# Reshaping a minibinder for a maize ARM repeat protein

The target, an ARM repeat superfamily protein from Zea mays: MSRASWAAEGCAGAWAAEKVERALDQRRMKVVEIGGAQELLNVLEGAKDDKTRKETLKALAALSKSEEAAGFLDKVGAYAIVSSTPDSQEYAEIQTYKTSLLTAFDQLKS

The starting binder, 64 residues long: PAELERRLPGSPDFHRIVTEALRMAGEEMAGVPPGDDSGDRFLELFLPYLEQLRAEWIRRMAAQ

Computed backbone of the complex, before any changes:
Amino acid sequence: MSRASWAAEGCAGAWAAEKVERALDQRRMKVVEIGGAQELLNVLEGAKDDKTRKETLKALAALSKSEEAAGFLDKVGAYAIVSSTPDSQEYAEIQTYKTSLLTAFDQLKS
Amino acid sequence: PAELERRLPGSPDFHRIVTEALRMAGEEMAGVPPGDDSGDRFLELFLPYLEQLRAEWIRRMAAQ
């Protein structure tokens, strides 16, 4: 195990990381395909508490690591909804997720 | 079943399902130390919960 383990980590490490990222992109797009990405925006827009906003933004930020999913979110109006979401002192993560999402949308460049 | 899959997105029931999946994933993440892959970890929890709740809803509606 350990000899095969170091070989896998050394030679296959970059290949394994690339394969994991592609699998994550497929999962990101599965959320989009079943309507989850649009509904996450609906949940964010309607949220009444910062904990819900934090969790929803976390999910959206994770989706936006896929260029295809980020493109979908941008096309359905995510920029405005994310921009208008209140920042929070108690949940500083909100500011981080908002910045990550808005940067991803800006980088798509129409 | 295909009709139910088409009707679910955009409905109040889907809003509840997505909100619950977020809550369930968030609760599991509370015991996990933060790291560079926290968002990827969250997605790995969120998607199965979302799919589970969606499948349960479809099963329930199809049985009525």

The site was largely helical. The binder's second helix lay across target Gly35, Gly36, Glu39, Leu40 and Val43, while its third met nonpolar Val31, Ile34 and Ala59, amid several arginines and lysines.

Every structure and outcome here was a model's plausible guess, not a measurement. I'll compare each mutant with the reference, the best design up to that point. Mutations were always in the binder, and were discarded unless I say otherwise.

## Thr19Ile and Glu51Leu

Thr19 grazed target Val43, and Glu51 grazed target Lys30. If I had to sum up the predicted binding in a word, it would be better, so this became the reference. Ile19 settled against Val43, a plausible hydrophobic gain, while Leu51 only brushed target Lys30 and Ile34. Either could have helped.

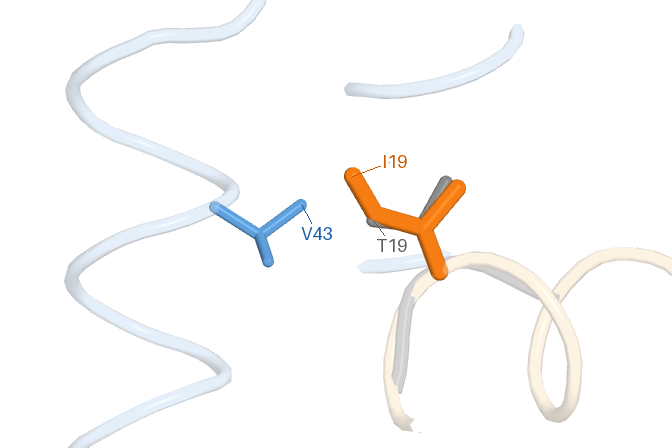
Thr19Ile beside target Val43, with the old side chain gray, the new one orange and the target's residues blue. Only one of the repeated predictions is pictured each time, with dashes for its possible hydrogen bonds; a bond that most other predictions lack is treated as absent in the text.

## Leu43Met and Leu50Met

Leu43 rested on target Arg28, and Leu50 on target Ile34. Against the reference, binding was predicted to be far worse. Met43 left Arg28 for target Ala62 and Leu63, and Met50 added target Val31. Flexible methionines may have fitted less snugly than branched leucines.

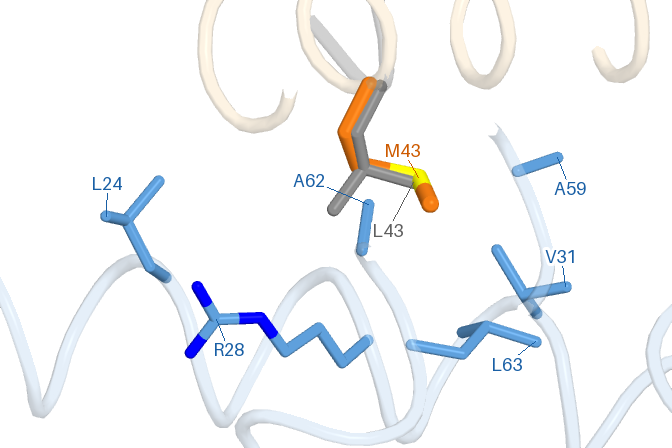
Leu43Met among target Arg28, Ala62 and Leu63.

## Gly26Asn and Glu44Ile

Gly26 skimmed target Glu55; Glu44 lay against target Leu24 and formed a salt bridge with target Arg27. The computed verdict on binding: worsened. Asn26 leaned on Glu55, but Ile44 kept only Leu24. I suspect the lost charge pair.

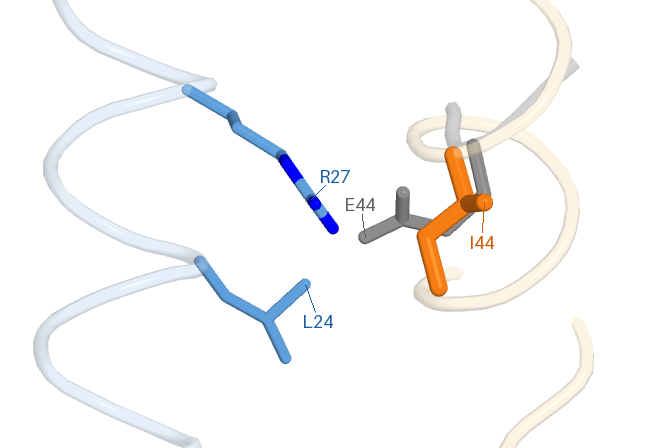
Glu44Ile near target Leu24 and Arg27.

## Pro9Val and Asp36Glu

Both sat in loops, Pro9 brushing target Ile34 and Gly35, Asp36 without a lasting partner. In a word, the prediction was better, and both mutations joined the reference. Val9 merely grazed Ile34 and Glu36 stayed unpartnered, so the contacts offered no explanation.

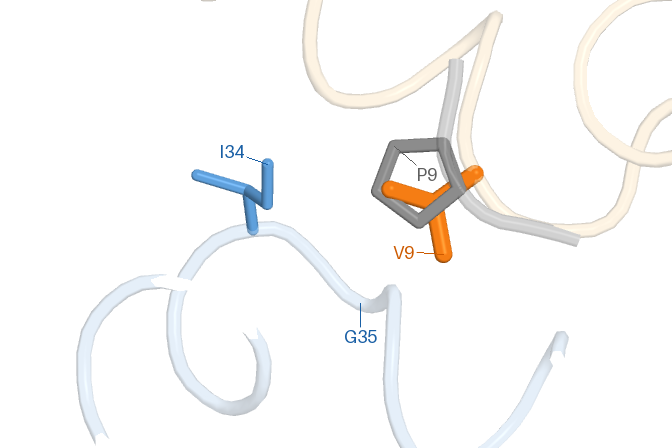
Pro9Val near target Ile34 and Gly35.

## Phe14Tyr and Val18Arg

Phe14 covered target Gly35, Gly36 and Glu39, and Val18 met target Glu39, Leu40 and Val43. This mutant's modelled binding was judged far worse. The binder could not be placed reliably. Perhaps a hydroxyl and a long, charged side chain were hard to bury on this mostly nonpolar patch.

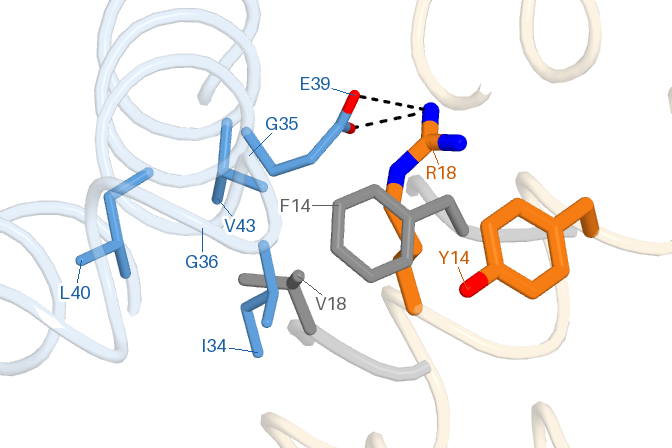
Val18Arg and Phe14Tyr by target Gly35, Gly36, Glu39, Leu40 and Val43.

## Phe14Met and Glu44Val

Phe14 lay over the target's two glycines, and Glu44 paired with target Arg27. The predicted verdict: worsened. Met14 held only target Glu39, and Val44 just brushed target Leu24. Glycines expose backbone that a flat ring covers well, so losing either ring or salt bridge could have mattered.

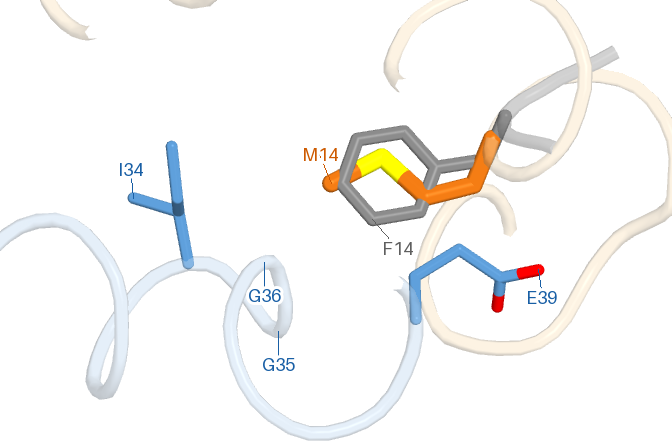
Phe14Met by target Gly35, Gly36 and Glu39.

## Phe14Tyr and Glu44Arg

Again the starting points were the ring over the target's glycines and the acid at target Arg27. I'd sum up the prediction as far worse. Tyr14 hydrogen-bonded to the backbone of target Ile34 but lost Gly36. Arg44 put a positive charge beside Arg27, probably turning attraction into repulsion.

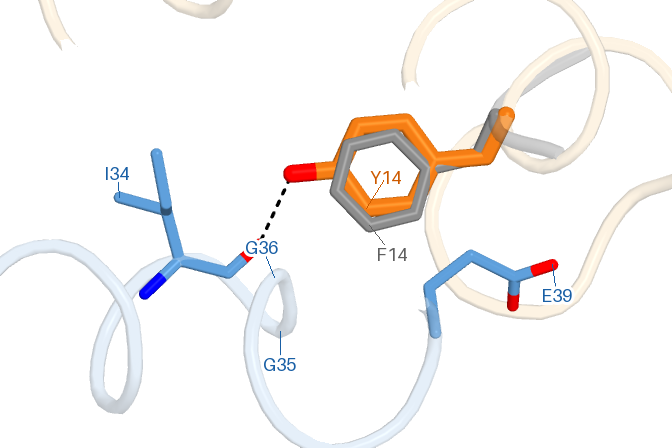
Phe14Tyr by target Ile34, Gly35, Gly36 and Glu39.

## Leu22Ala and Ser38Arg

Leu22 nestled against target Leu40 and Thr56, while Ser38 grazed target Lys58. Compared with the reference, expected binding was much worse. Ala22 only skimmed target Glu55, and Arg38 found no stable partner. Shortening the leucine probably left a hydrophobic gap.

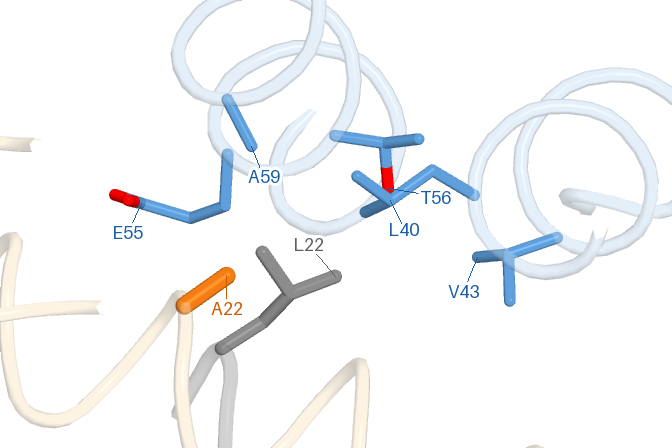
Leu22Ala near target Leu40, Glu55 and Thr56.

## Phe14Thr, Glu44Val and Phe46Tyr

Phe14 covered the target's glycines, Glu44 engaged target Arg27, and Phe46 touched target Leu40. The modelled verdict: sharply worsened. No trustworthy binding arrangement emerged. Removing a ring and an acid while adding a hydroxyl near leucine may have weakened several anchors at once.

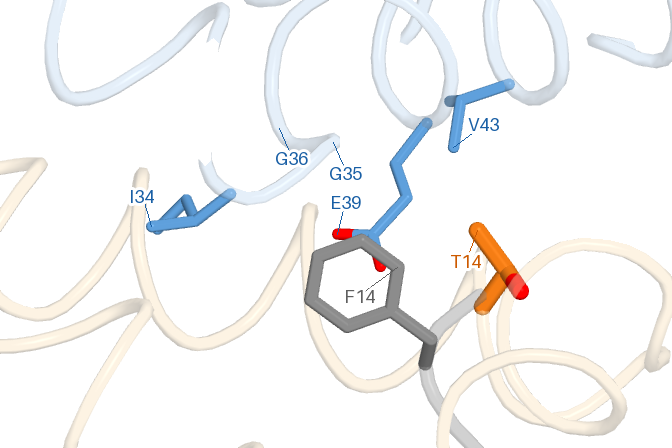
Phe14Thr by target Gly35, Gly36 and Glu39.

## Ser38Tyr and Asp40Glu

Ser38 brushed target Lys58. Asp40 formed salt bridges with target Arg28 and Lys65, touched target Leu24 and sat near like-charged target Glu21. My one word for the prediction would be worse. Tyr38 made no lasting contact, and Glu40 lost both bridges while staying near Glu21. The extra carbon may have misplaced the charge.

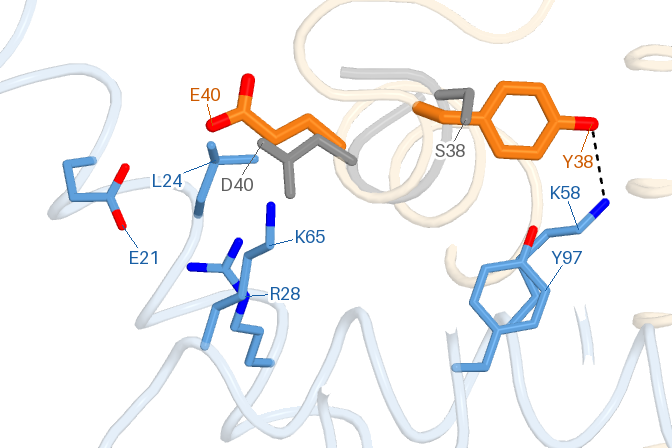
Asp40Glu and Ser38Tyr near target Glu21, Arg28, Lys58 and Lys65.

## Leu43Phe and Leu51Ala

Leu43 rested on target Arg28, and Leu51 skimmed target Lys30 and Ile34. Binding was computed to be worse than the reference's. Phe43 added target Arg27, Val31, Ala62 and Leu63, but Ala51 lost touch, and binder Phe42 left target Glu55. The ring may have nudged the helix aside.

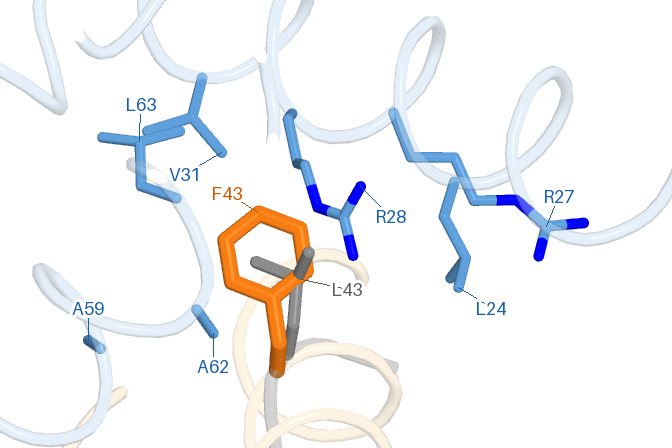
Leu43Phe among target Arg27, Arg28, Val31, Ala62 and Leu63.

## Phe42Leu and Leu43Gln

Phe42 spanned target Glu55, Lys58 and Ala59, with Leu43 next door on target Arg28. The predicted verdict: greatly worsened. Leu42 lost Glu55; Gln43 left Arg28 and hydrogen-bonded to Ala59's backbone. That bond probably could not repay the loss of hydrophobic bulk.

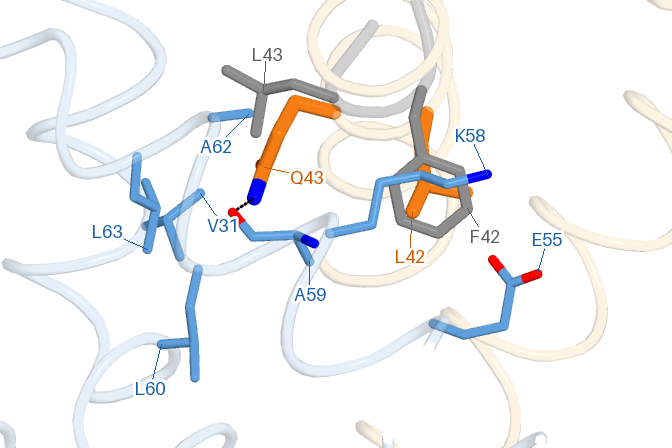
Leu43Gln and Phe42Leu by target Glu55, Lys58, Ala59 and Ala62.

## Leu22Tyr and Arg54Lys

Leu22 met target Leu40 and Thr56, and Arg54 lay against target Ile34. Briefly put, modelled binding was far worse. Tyr22 hydrogen-bonded to target Thr56 and the backbone of target Thr52, but Lys54 only grazed Ile34, and binder Phe14 and His15 lost contacts. Tyrosine may have been large enough to lever their helix away.

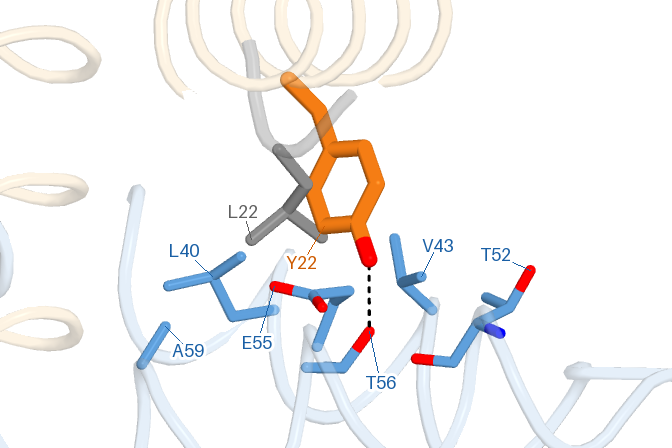
Leu22Tyr near target Leu40, Thr52 and Thr56.

## Val32Glu, Pro34Glu and Gly35Thr

None of these loop residues had a regular target partner. Against the reference, binding was predicted to be better, and all three mutations were kept. Glu34 formed a salt bridge with target Lys58 and a hydrogen bond with target Tyr97, despite nearby target Glu93. Glu32 and Thr35 stayed unpartnered, making Glu34 the likeliest contributor, though it was never tested alone.

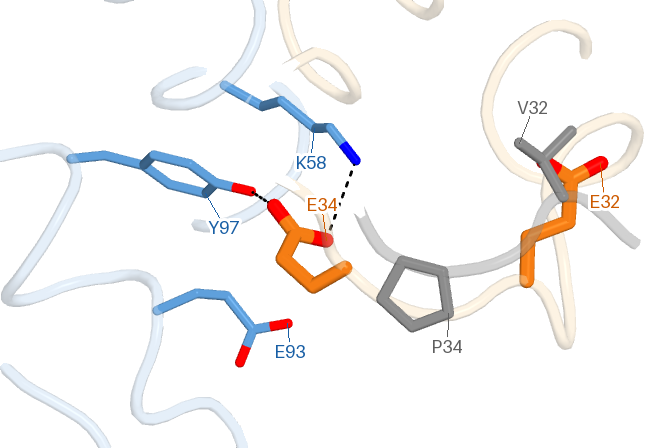
Pro34Glu and Val32Glu with target Lys58, Glu93 and Tyr97.

## Gly26Ser and Glu44Asp

Gly26 skimmed target Glu55, and Glu44 met target Leu24 and Arg27. The computed verdict: about steady. Ser26 hydrogen-bonded to Glu55, while Asp44 lost Leu24 but kept the Arg27 salt bridge. Charge seemed to matter more than length here.

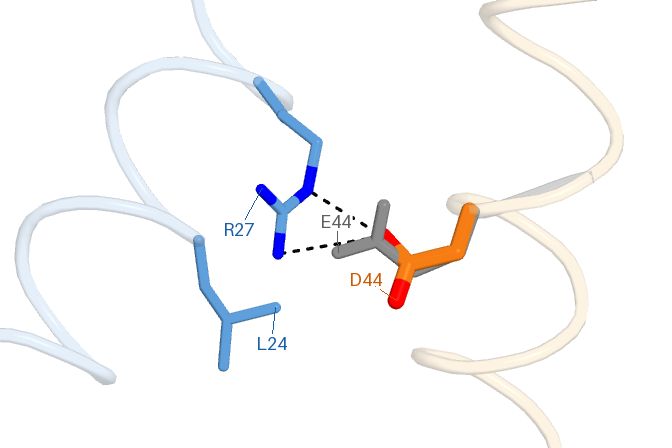
Glu44Asp near target Leu24 and Arg27.

## Glu27Ala, Glu44Asp and Met61Glu

Glu27 and Met61 had no consistent target contacts, while Glu44 paired with target Arg27. In a word, the prediction was neutral. Ala27 and Glu61 stayed off the target, and Asp44 preserved the bridge, again suggesting that either acid would serve.

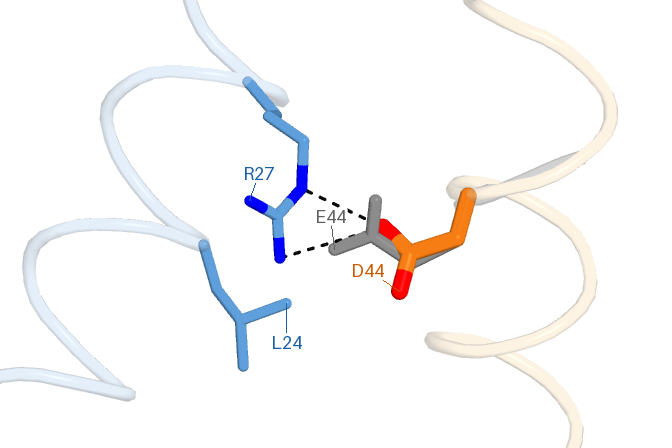
Glu44Asp with target Leu24 and Arg27.

## Ser38Gly, Phe42Tyr and Leu43Trp

Ser38 grazed target Lys58, Phe42 covered target Glu55, Lys58 and Ala59, and Leu43 by now touched target Arg28, Ala62 and Leu63. This mutant's expected binding was judged far worse. Gly38 still grazed Lys58; Tyr42 hydrogen-bonded to Glu55, and Trp43 to Ala59's backbone. Yet binder Glu44 and Leu47 lost packing, suggesting crowding, and glycine may have loosened the helix.

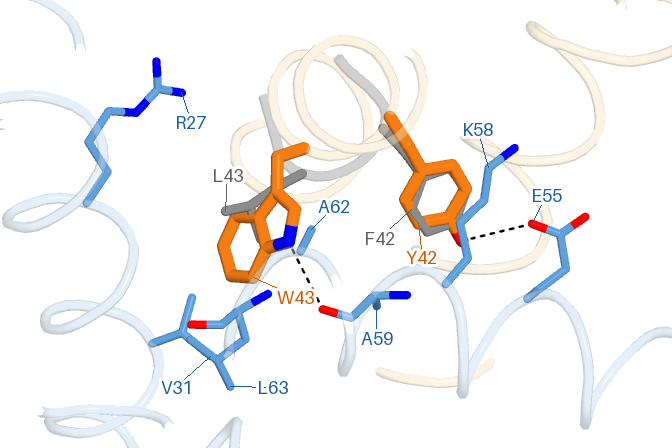
Leu43Trp and Phe42Tyr among target Glu55, Lys58, Ala59, Ala62 and Leu63.

## Glu34Asp, Tyr49Phe and Arg54Lys

Glu34 linked target Lys58 and Tyr97, Tyr49 had no lasting partner, and Arg54 leaned on target Ile34. The predicted verdict: worsened. Asp34 kept Lys58 but lost Tyr97, presumably for lack of reach. Phe49 remained unpartnered, and Lys54's slighter contact with Ile34 may also have contributed.

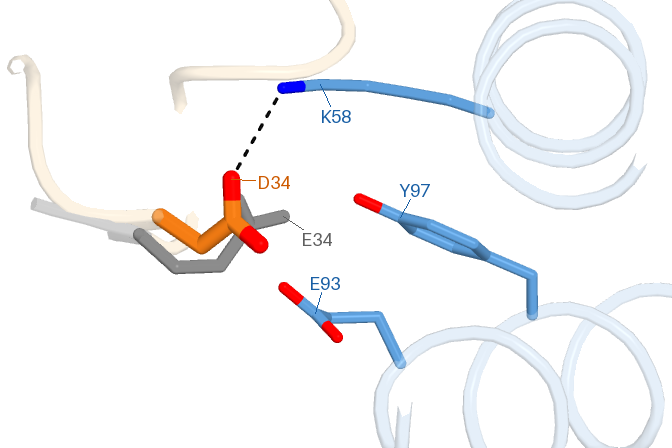
Glu34Asp near target Lys58, Glu93 and Tyr97.

## What this target wants

The best design overall: PAELERRLVGSPDFHRIVIEALRMAGEEMAGEPETEDSGDRFLELFLPYLLQLRAEWIRRMAAQ

It carried Pro9Val, Thr19Ile, Val32Glu, Pro34Glu, Gly35Thr, Asp36Glu and Glu51Leu. Its predicted binding was far better than the starting binder's, with a confidently modelled interface.

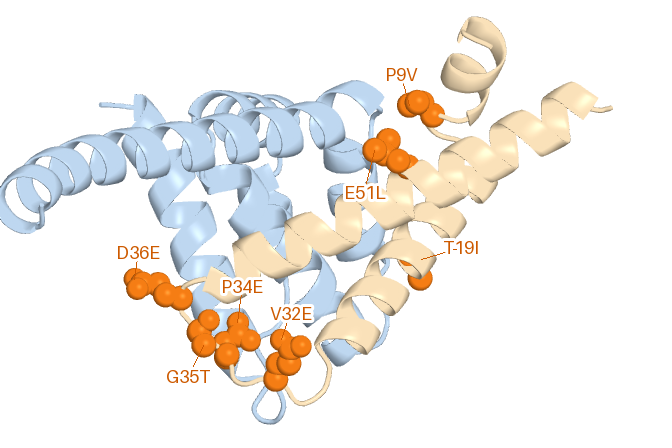
The final complex, with the target pale blue, the binder pale orange and side chains that differ from the start as orange spheres.

Since mutations came in groups, my reading of each position is an inference. The predictions favored a close-fitting nonpolar core: Phe14 over the target's glycines, Val18, Ile19 and Leu22 along target Leu40 and Val43, and Phe42, Leu43, Phe46, Leu47 and Leu50 on the binder's third helix.

Around that core, they favored well-placed acids: Glu34 for target Lys58 and Tyr97, Asp40 for target Arg28 and Lys65, and either acid at 44 for target Arg27. His15 kept its hydrogen bond to target Glu39, and arginine at 54 covered target Ile34 better than lysine.

They disfavored shrinking or enlarging Leu22, replacing Phe14 or Leu43, removing the negative charge at 44, and adding polar groups to the core, even where these made new hydrogen bonds.